The target was a MogA/MoaB family molybdenum cofactor biosynthesis protein from Halobacteria.

Target sequence: MSPHHDHGVDEVSIALVTISTSRTKATDASGDAIVAAVTDTPGVTLSDRRLVDDDADAIETTLGNLVADPDVDAIVTTGGTGITPDDVTIDVAEDAFEVELPGFGEHFRRRSIEDIGTHAIATRATAGVIDQTVVFCLPGSEAAVTLGTEEIILPEIAHLVAMATR

Starting nanobody, numbered sequentially: QVQLVESGGGLVRPGGSLRLSCAASGSISRFYLMGWYRQAPGKQRELVARITSSGITRYADSVKGRFTISRDNAKNAVYLQMNSLKPEDTAVYYCNADNILDPVEKYWGQGTQVTVSS

Predicted starting complex, target first:
């Protein structure tokens, strides 16, 4: 049984995970920016929105639950992608990836270089597949999630989900 | 450090138009995201419009079709054309700039008052 490609509709369902110890849904401007972009995109819906602390076990558990959810085709995370000790999102996600999508992070950083130059090397934005679920990990800033979501993820998500569920 | 200065606010009758300008003291090319927020008395600051360095725009539902954001990197400026103004558009309007860095590096102007009243 293949839970991700049997929705009966031509839509891709995204779950959003904000990774932050300090934010609430009321103060999550980056998550709000992702929600707005998804809402305005035909063929893409938001089925779940979670707020999770910068804790490796909490992140791992949340990703595992969403991957197991048949109503979730893709996961977008924001936060925890830097190089400080509290930035654990990429380590958790990459350990869980069965297939890596290095082109996502390469494109994100290439586009970031146009604006911030060599500062882009400190961002570890990445993507991969866990089971049949496509996972995208973005930095926490509103500008970063706007770039990643609107210029990269949303234009490609339907194709990537179709490939991941074949 | 970049300073953002808004101008073009004022008093206008319902149905009128205003053009807000946001002038930066330095290059805005490093700011992926620039935009306009507004805050009415007793309310929280809300997004009005924003534009990426790639020219991708987004508007609050309440202003779609009436407001247009634009960006001129050569002049280090961002603009908000506000048409068909309504009393509920009355607020202090703030220019905002944001870049891709993590942690967030955001800059705000001091604001310009827009009042729509007969």
């Amino acid at each position: 049984m293949s839970p991700h490609h049997d929705h009966g509709v031509d839509e891709v369902s995204i779950a959003l995970v904000t990774i932050s110890t300090s934010r609430t849904k009321a103060t999550d401007a980056s998550g709000d920016a992702i929600v707005a972009a998804v809402t305005d995109t035909p063929g893409v819906t938001l089925s779940d929105r979670r707020l999770v602390d910068d804790d490796a076990d909490a992140i791992e558990t949340t990703l595992g639950n969403l991957v197991a959810d048949p109503d979730v085709d893709a996961i977008v995370t924001t936060g925890g992608t830097g190089i400080t000790p509290d930035d654990v999102t990429i380590d958790v996600a990459e350990d869980a990836f069965e297939v890596e999508l290095p082109g996502f992070g390469e494109h994100f950083r290439r586009r970031s270089i146009e604006d911030i130059g060599t500062h882009a090397i400190a961002t570890r934005a990445t993507a991969g597949v866990i089971d049949q679920t496509v996972v995208f990990c973005l930095p926490g800033s509103e500008a970063a999630v706007t770039l990643g979501t609107e210029e990269i993820i949303l234009p490609e998500i339907a194709h990537l989900v179709a490939m991941a569920t074949r | 450090q970049v300073q953002l200065v808004e101008s073009g606010g004022g008093l206008v009758r319902p149905g009128g138009s205003l053009r807000l300008s946001c002038a930066a003291s330095g290059s805005i090319s490093r700011f992926y995201l620039m935009g306009w927020y507004r805050q009415a008395p007793g309310k929280q600051r809300e997004l009005v419009a924003r534009i990426t360095s790639s020219g991708i725009t987004r508007y609050a539902d309440s202003v779609k079709g009436r407001f247009t954001i634009s960006r001129d990197n050569a002049k280090n400026a961002v603009y908000l054309q506000m048409n068909s103004l309504k009393p509920e558009d009355t607020a202090v309007y703030y220019c905002n700039a944001d870049n891709i860095l993590d942690p967030v590096e955001k800059y705000w102007g001091q604001g310009t008052q827009v009042t729509v009243s007969s």

All structures and binding changes here were computed predictions, not measurements.

Trial 1 made V104P in the binder's CDR3, where valine had rested against target S141. Predicted binding improved, and this became the working design. Proline kept the same contact, so any benefit may have come from its ring stiffening the loop.

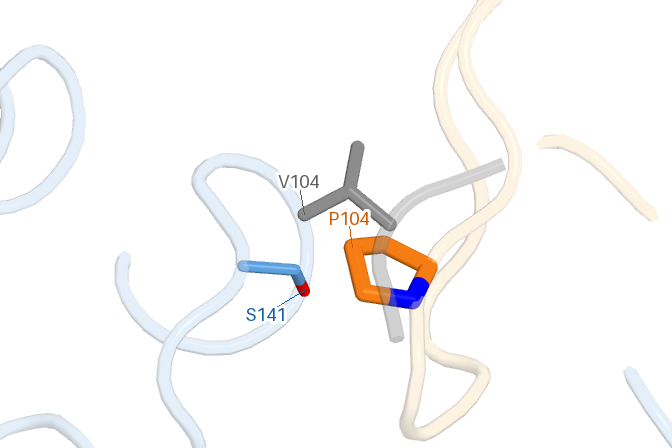
V104P beside target S141, with the old side chain gray, the new one orange and target residues blue. Throughout, dashed lines are the polar contacts of just the one model drawn; some don't hold up in repeat predictions, and the text doesn't count them.

Trial 2 made D98S/L101F/D102E in CDR3. D98 had touched target A143 near the like-charged E142, L101 had met I116 and H119, and D102 had sat near another acid, D87. Predicted binding was essentially unchanged, and the mutations were dropped. F101 kept leucine's partners, E102 hydrogen-bonded to target T81, and S98 only grazed A143. Relieving the charge repulsions brought no evident net gain.

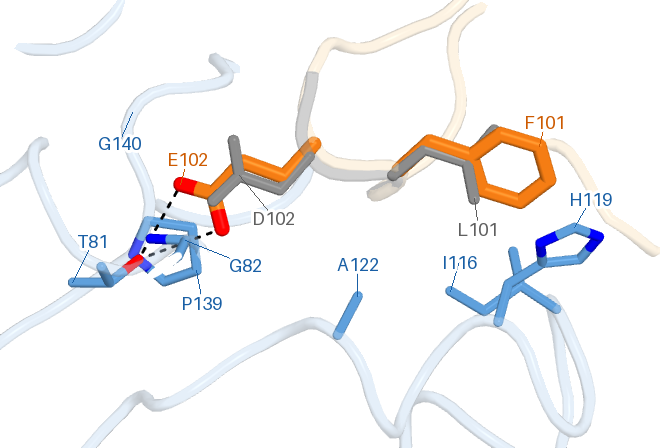
D102E and L101F with target T81, I116, H119 and P139.

Trial 3 made S53W in CDR2, replacing a serine hydrogen-bonded to target R111 and D115. The mutation was expected to hurt and was discarded. Tryptophan found no stable partner, suggesting that a small polar group suited this charged patch better.

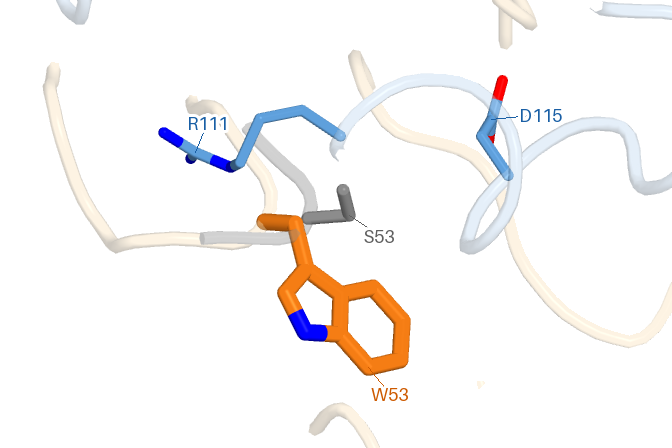
S53W with target R111 and D115.

Trial 4 made Y32N in CDR1. The tyrosine had lain against target R111, D115, A143, T146 and L147 and hydrogen-bonded to E151. Predicted binding fell sharply, so tyrosine stayed. Asparagine bonded only to the A143 backbone and was probably too small to fill the space between the target's helices.

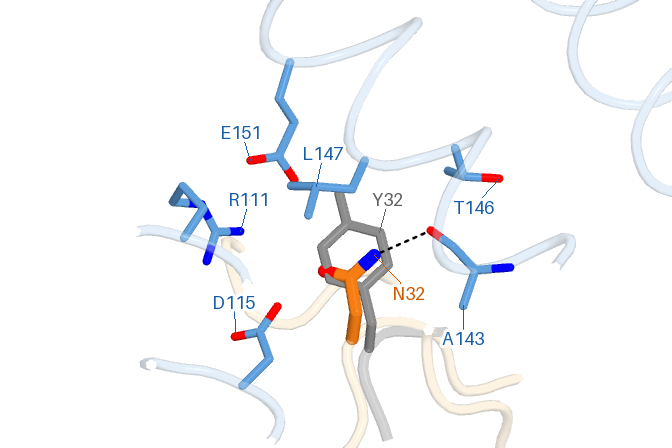
Y32N with target D115, A143, T146, L147 and E151.

Trial 5 combined S54Y/I100F. In CDR2, S54 had hydrogen-bonded to target R111 and E151; in CDR3, I100 had nestled among S112, I116, A143 and A144. The pair was expected to hurt badly and was rejected. Y54 bonded to R111 and E114, and F100 added D115 and L147, but binder Y32 and S53 lost hold of D115. Either ring might have displaced its neighbors.

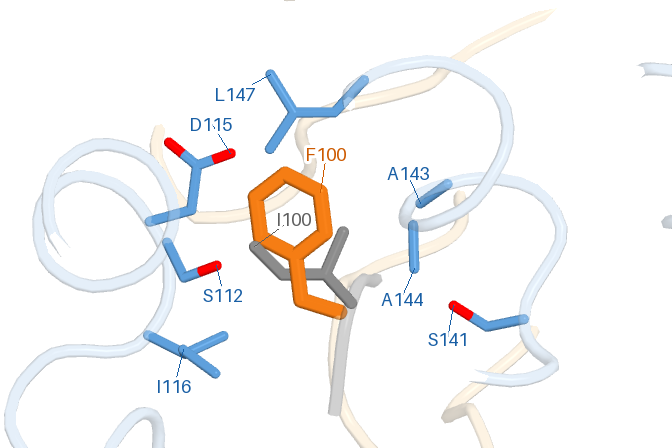
I100F among target S112, I116, A143, A144 and L147.

Trial 6 made I100V/P104G, shrinking the residues that touched the target's S112/I116/A143/A144 patch and S141, respectively. Predicted binding held level, and neither was kept. Valine retained isoleucine's partners and added a backbone bond to D115, while glycine scarcely reached S141. A smaller branched side chain seemed tolerable at 100, although opposing effects could have canceled.

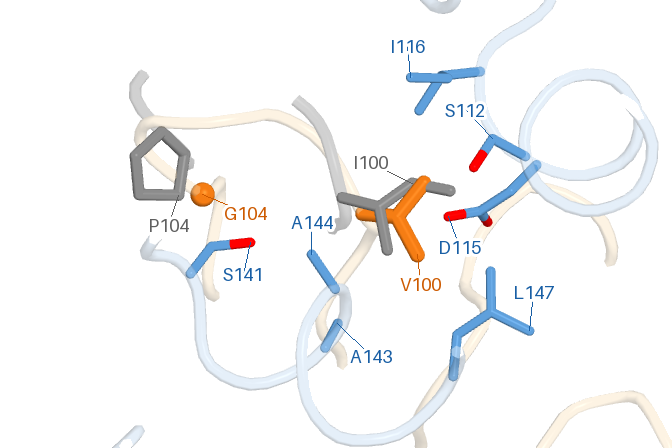
I100V and P104G with target S112, I116, S141, A143 and A144.

Trial 7 made Y32N/S53P/L101E. Y32 had spanned the target from R111 to E151, S53 had bonded to R111 and D115, and L101 had touched I116 and H119. Predicted binding was greatly reduced, and the set was discarded. N32 bonded to D115 and E101 to H119, but P53 lost serine's bonds. Y32N alone had been similarly costly, leaving the others' effects unclear.

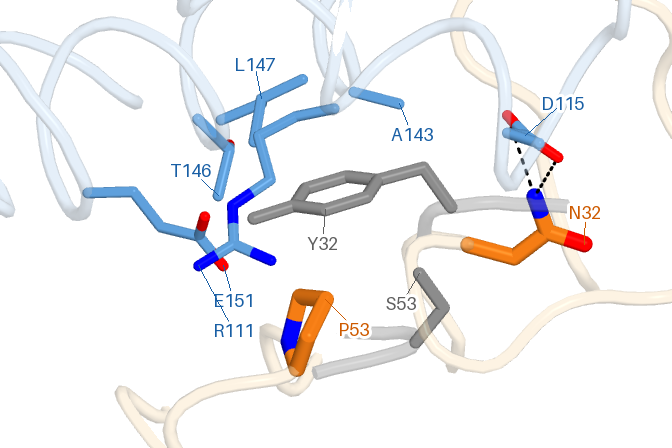
Y32N and S53P with target R111, D115, T146 and E151.

Trial 8 paired L33A/I100R. In CDR1, L33 had contacted target E142 and A143, while I100 had occupied the patch around I116 and A144. The expected harm was large, and both were rejected. No reliable bound arrangement emerged. Losing leucine's bulk or forcing a charge into a largely nonpolar site could have been responsible.

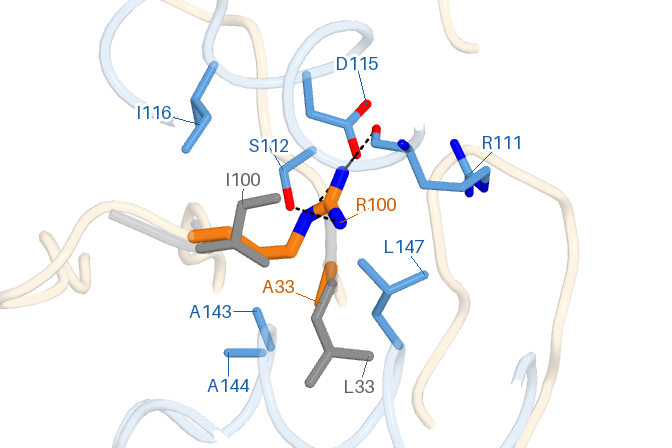
I100R and L33A with target S112, I116, A143 and A144.

Trial 9 made L101S/D102E/P103V in CDR3. L101 had leaned on target I116 and H119, D102 had lain near D87, and P103 had lacked a steady partner. Together they were expected to help, and they entered the working design. S101 bonded through its backbone to S141; E102 bonded to T81 and the G82 and G140 backbones; V103 brushed S141. CDR3 apparently fitted the target's loops better, but no single mutation could be credited, and D102E had brought no net gain in trial 2's combination.

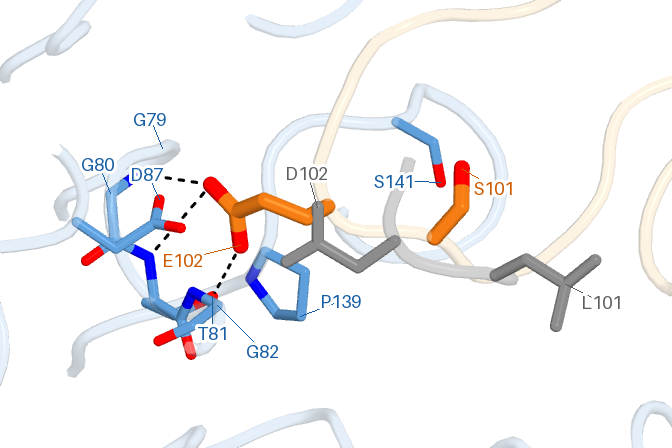
D102E and L101S with target T81, G82, D87 and S141.

Trial 10 made Y32W, replacing the ring that touched target D115, A143, T146 and L147 and bonded to E151. Predicted binding dropped steeply, and tyrosine was retained. Tryptophan touched the same residues but hydrogen-bonded to D115 instead of E151. The lost bond and a bulkier ring may both have mattered, though the contacts did not explain so large a drop.

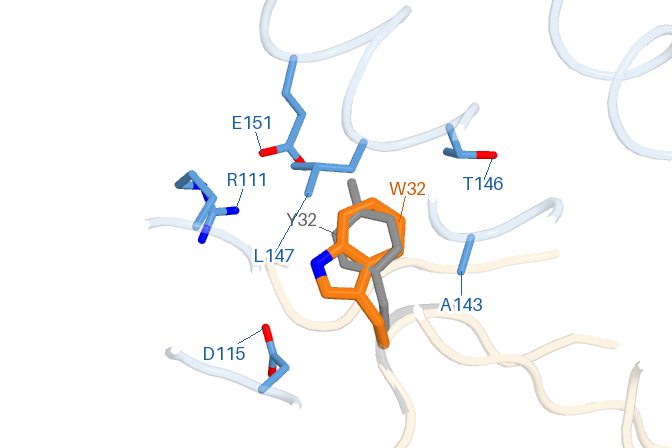
Y32W with target D115, A143, T146, L147 and E151.

Trial 11 made S29K/N99L/P104N. In CDR1, S29 had skimmed target D115 and I116; in CDR3, N99 had touched I116 and bonded through its backbone to S141, and P104 had by then settled against R23 and G140. Predicted binding stayed about the same, as did the working design. K29 reached I116 and H119, L99 kept the backbone bond, and N104 bonded to target S30 and the E142 backbone. Binder D98's renewed closeness to E142 may have offset any gains.

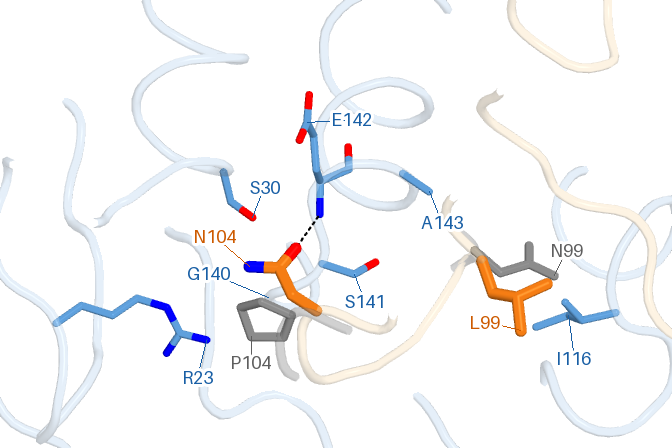
P104N and N99L with target R23, S30, I116, S141 and E142.

Trial 12 made Y32F, removing the hydroxyl that bonded to target E151. This was expected to hurt, though less than asparagine or tryptophan had, and was not adopted. Phenylalanine kept D115, A143, T146 and L147 but lost E151, suggesting that both ring shape and hydroxyl contributed.

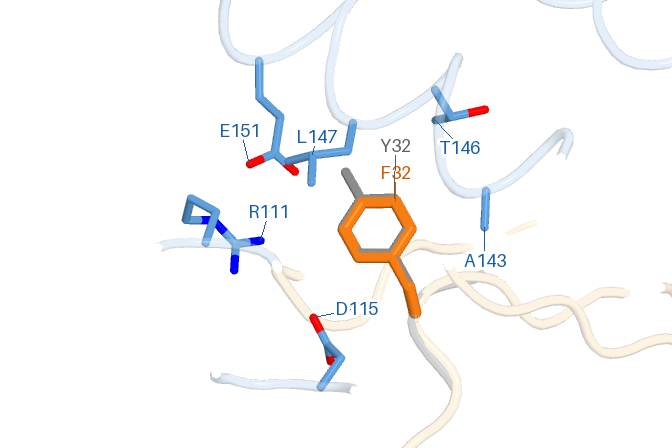
Y32F with target D115, A143, T146, L147 and E151.

Trial 13 made S101R, at a residue whose backbone bonded to target S141. Predicted binding was effectively unchanged, and serine remained. Arginine preserved that bonding and added nothing, so the main chain probably did the work here.

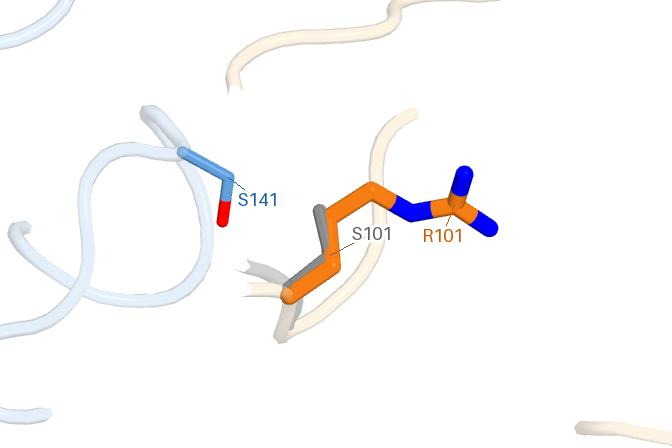
S101R beside target S141.

Trial 14 made L33P/S53N/P104E. L33 had touched target E142 and A143, S53 had bonded to D115, and P104 had rested on R23 and G140. Predicted binding was severely reduced, and the set was dropped. The complex could not be modelled with confidence. Proline might have distorted the binder's strand at 33, but no mutation was isolated.

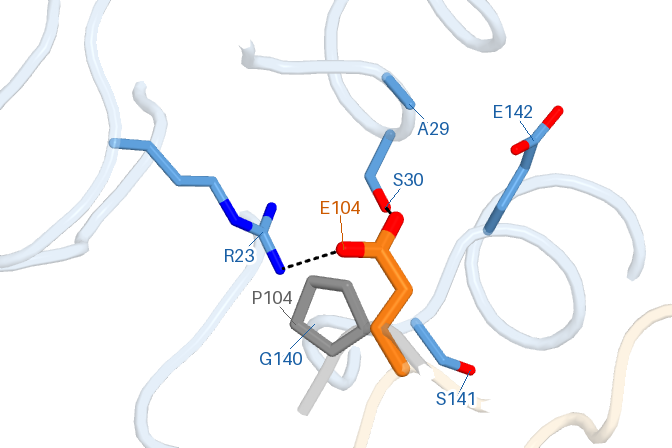
P104E with target R23, G140, S141 and E142.

Trial 15 made S54R/N99L. S54 had hydrogen-bonded to target E151, and N99 had touched I116 and bonded through its backbone to S141. Predicted binding improved, and both joined the working design. R54 formed salt bridges with E114 and E151 despite lying against the like-charged R111, while L99 kept the backbone bond. The salt bridges were the likelier cause, although S54R was never tested alone.

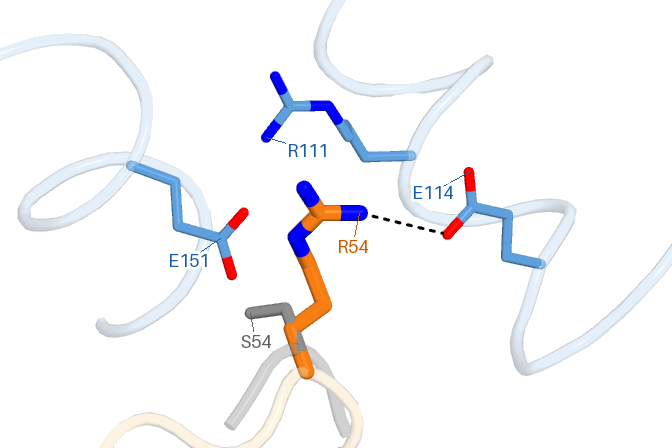
S54R with target R111, E114 and E151.

The best design overall carried S54R/N99L/L101S/D102E/P103V/V104P. Its modelled interface was confident, and its predicted binding was far better than at the start.

Final sequence: QVQLVESGGGLVRPGGSLRLSCAASGSISRFYLMGWYRQAPGKQRELVARITSRGITRYADSVKGRFTISRDNAKNAVYLQMNSLKPEDTAVYYCNADLISEVPEKYWGQGTQVTVSS

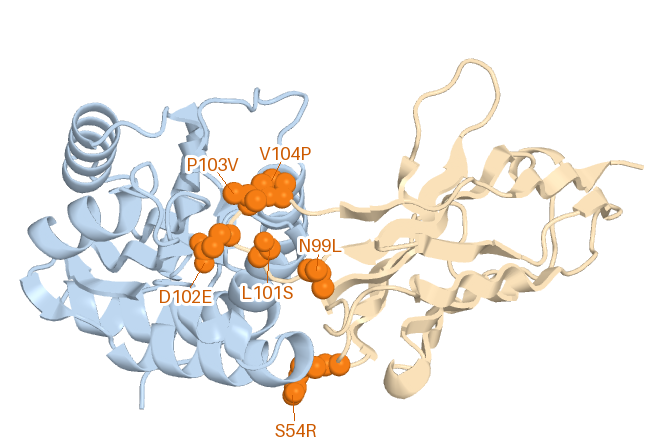
The final complex, with the target pale blue, the binder pale orange and the mutated side chains as orange spheres.

The predictions favored a binder that filled the nonpolar surface around target A143 and met the surrounding acids with complementary groups. Binder position 32 needed tyrosine, with its ring against A143, T146 and L147 and its hydroxyl at E151. A branched aliphatic residue suited 100, and serine suited 53 beside target D115. Binder R54 paired with target E114 and E151, while the untested R50, R58 and K106 paired with E150, D40 and E142. In CDR3, the favored loop had backbone bonds from 99 and 101 to target S141, glutamate at 102 reaching T81 and G82, and proline at 104; the side chain at 101 appeared fairly free to vary.

The predictions argued against replacing Y32 or putting tryptophan at 53. Less certainly, since these were tried only in combinations, they disfavored replacing L33, an aromatic residue at 54, and an aromatic or charged residue at 100.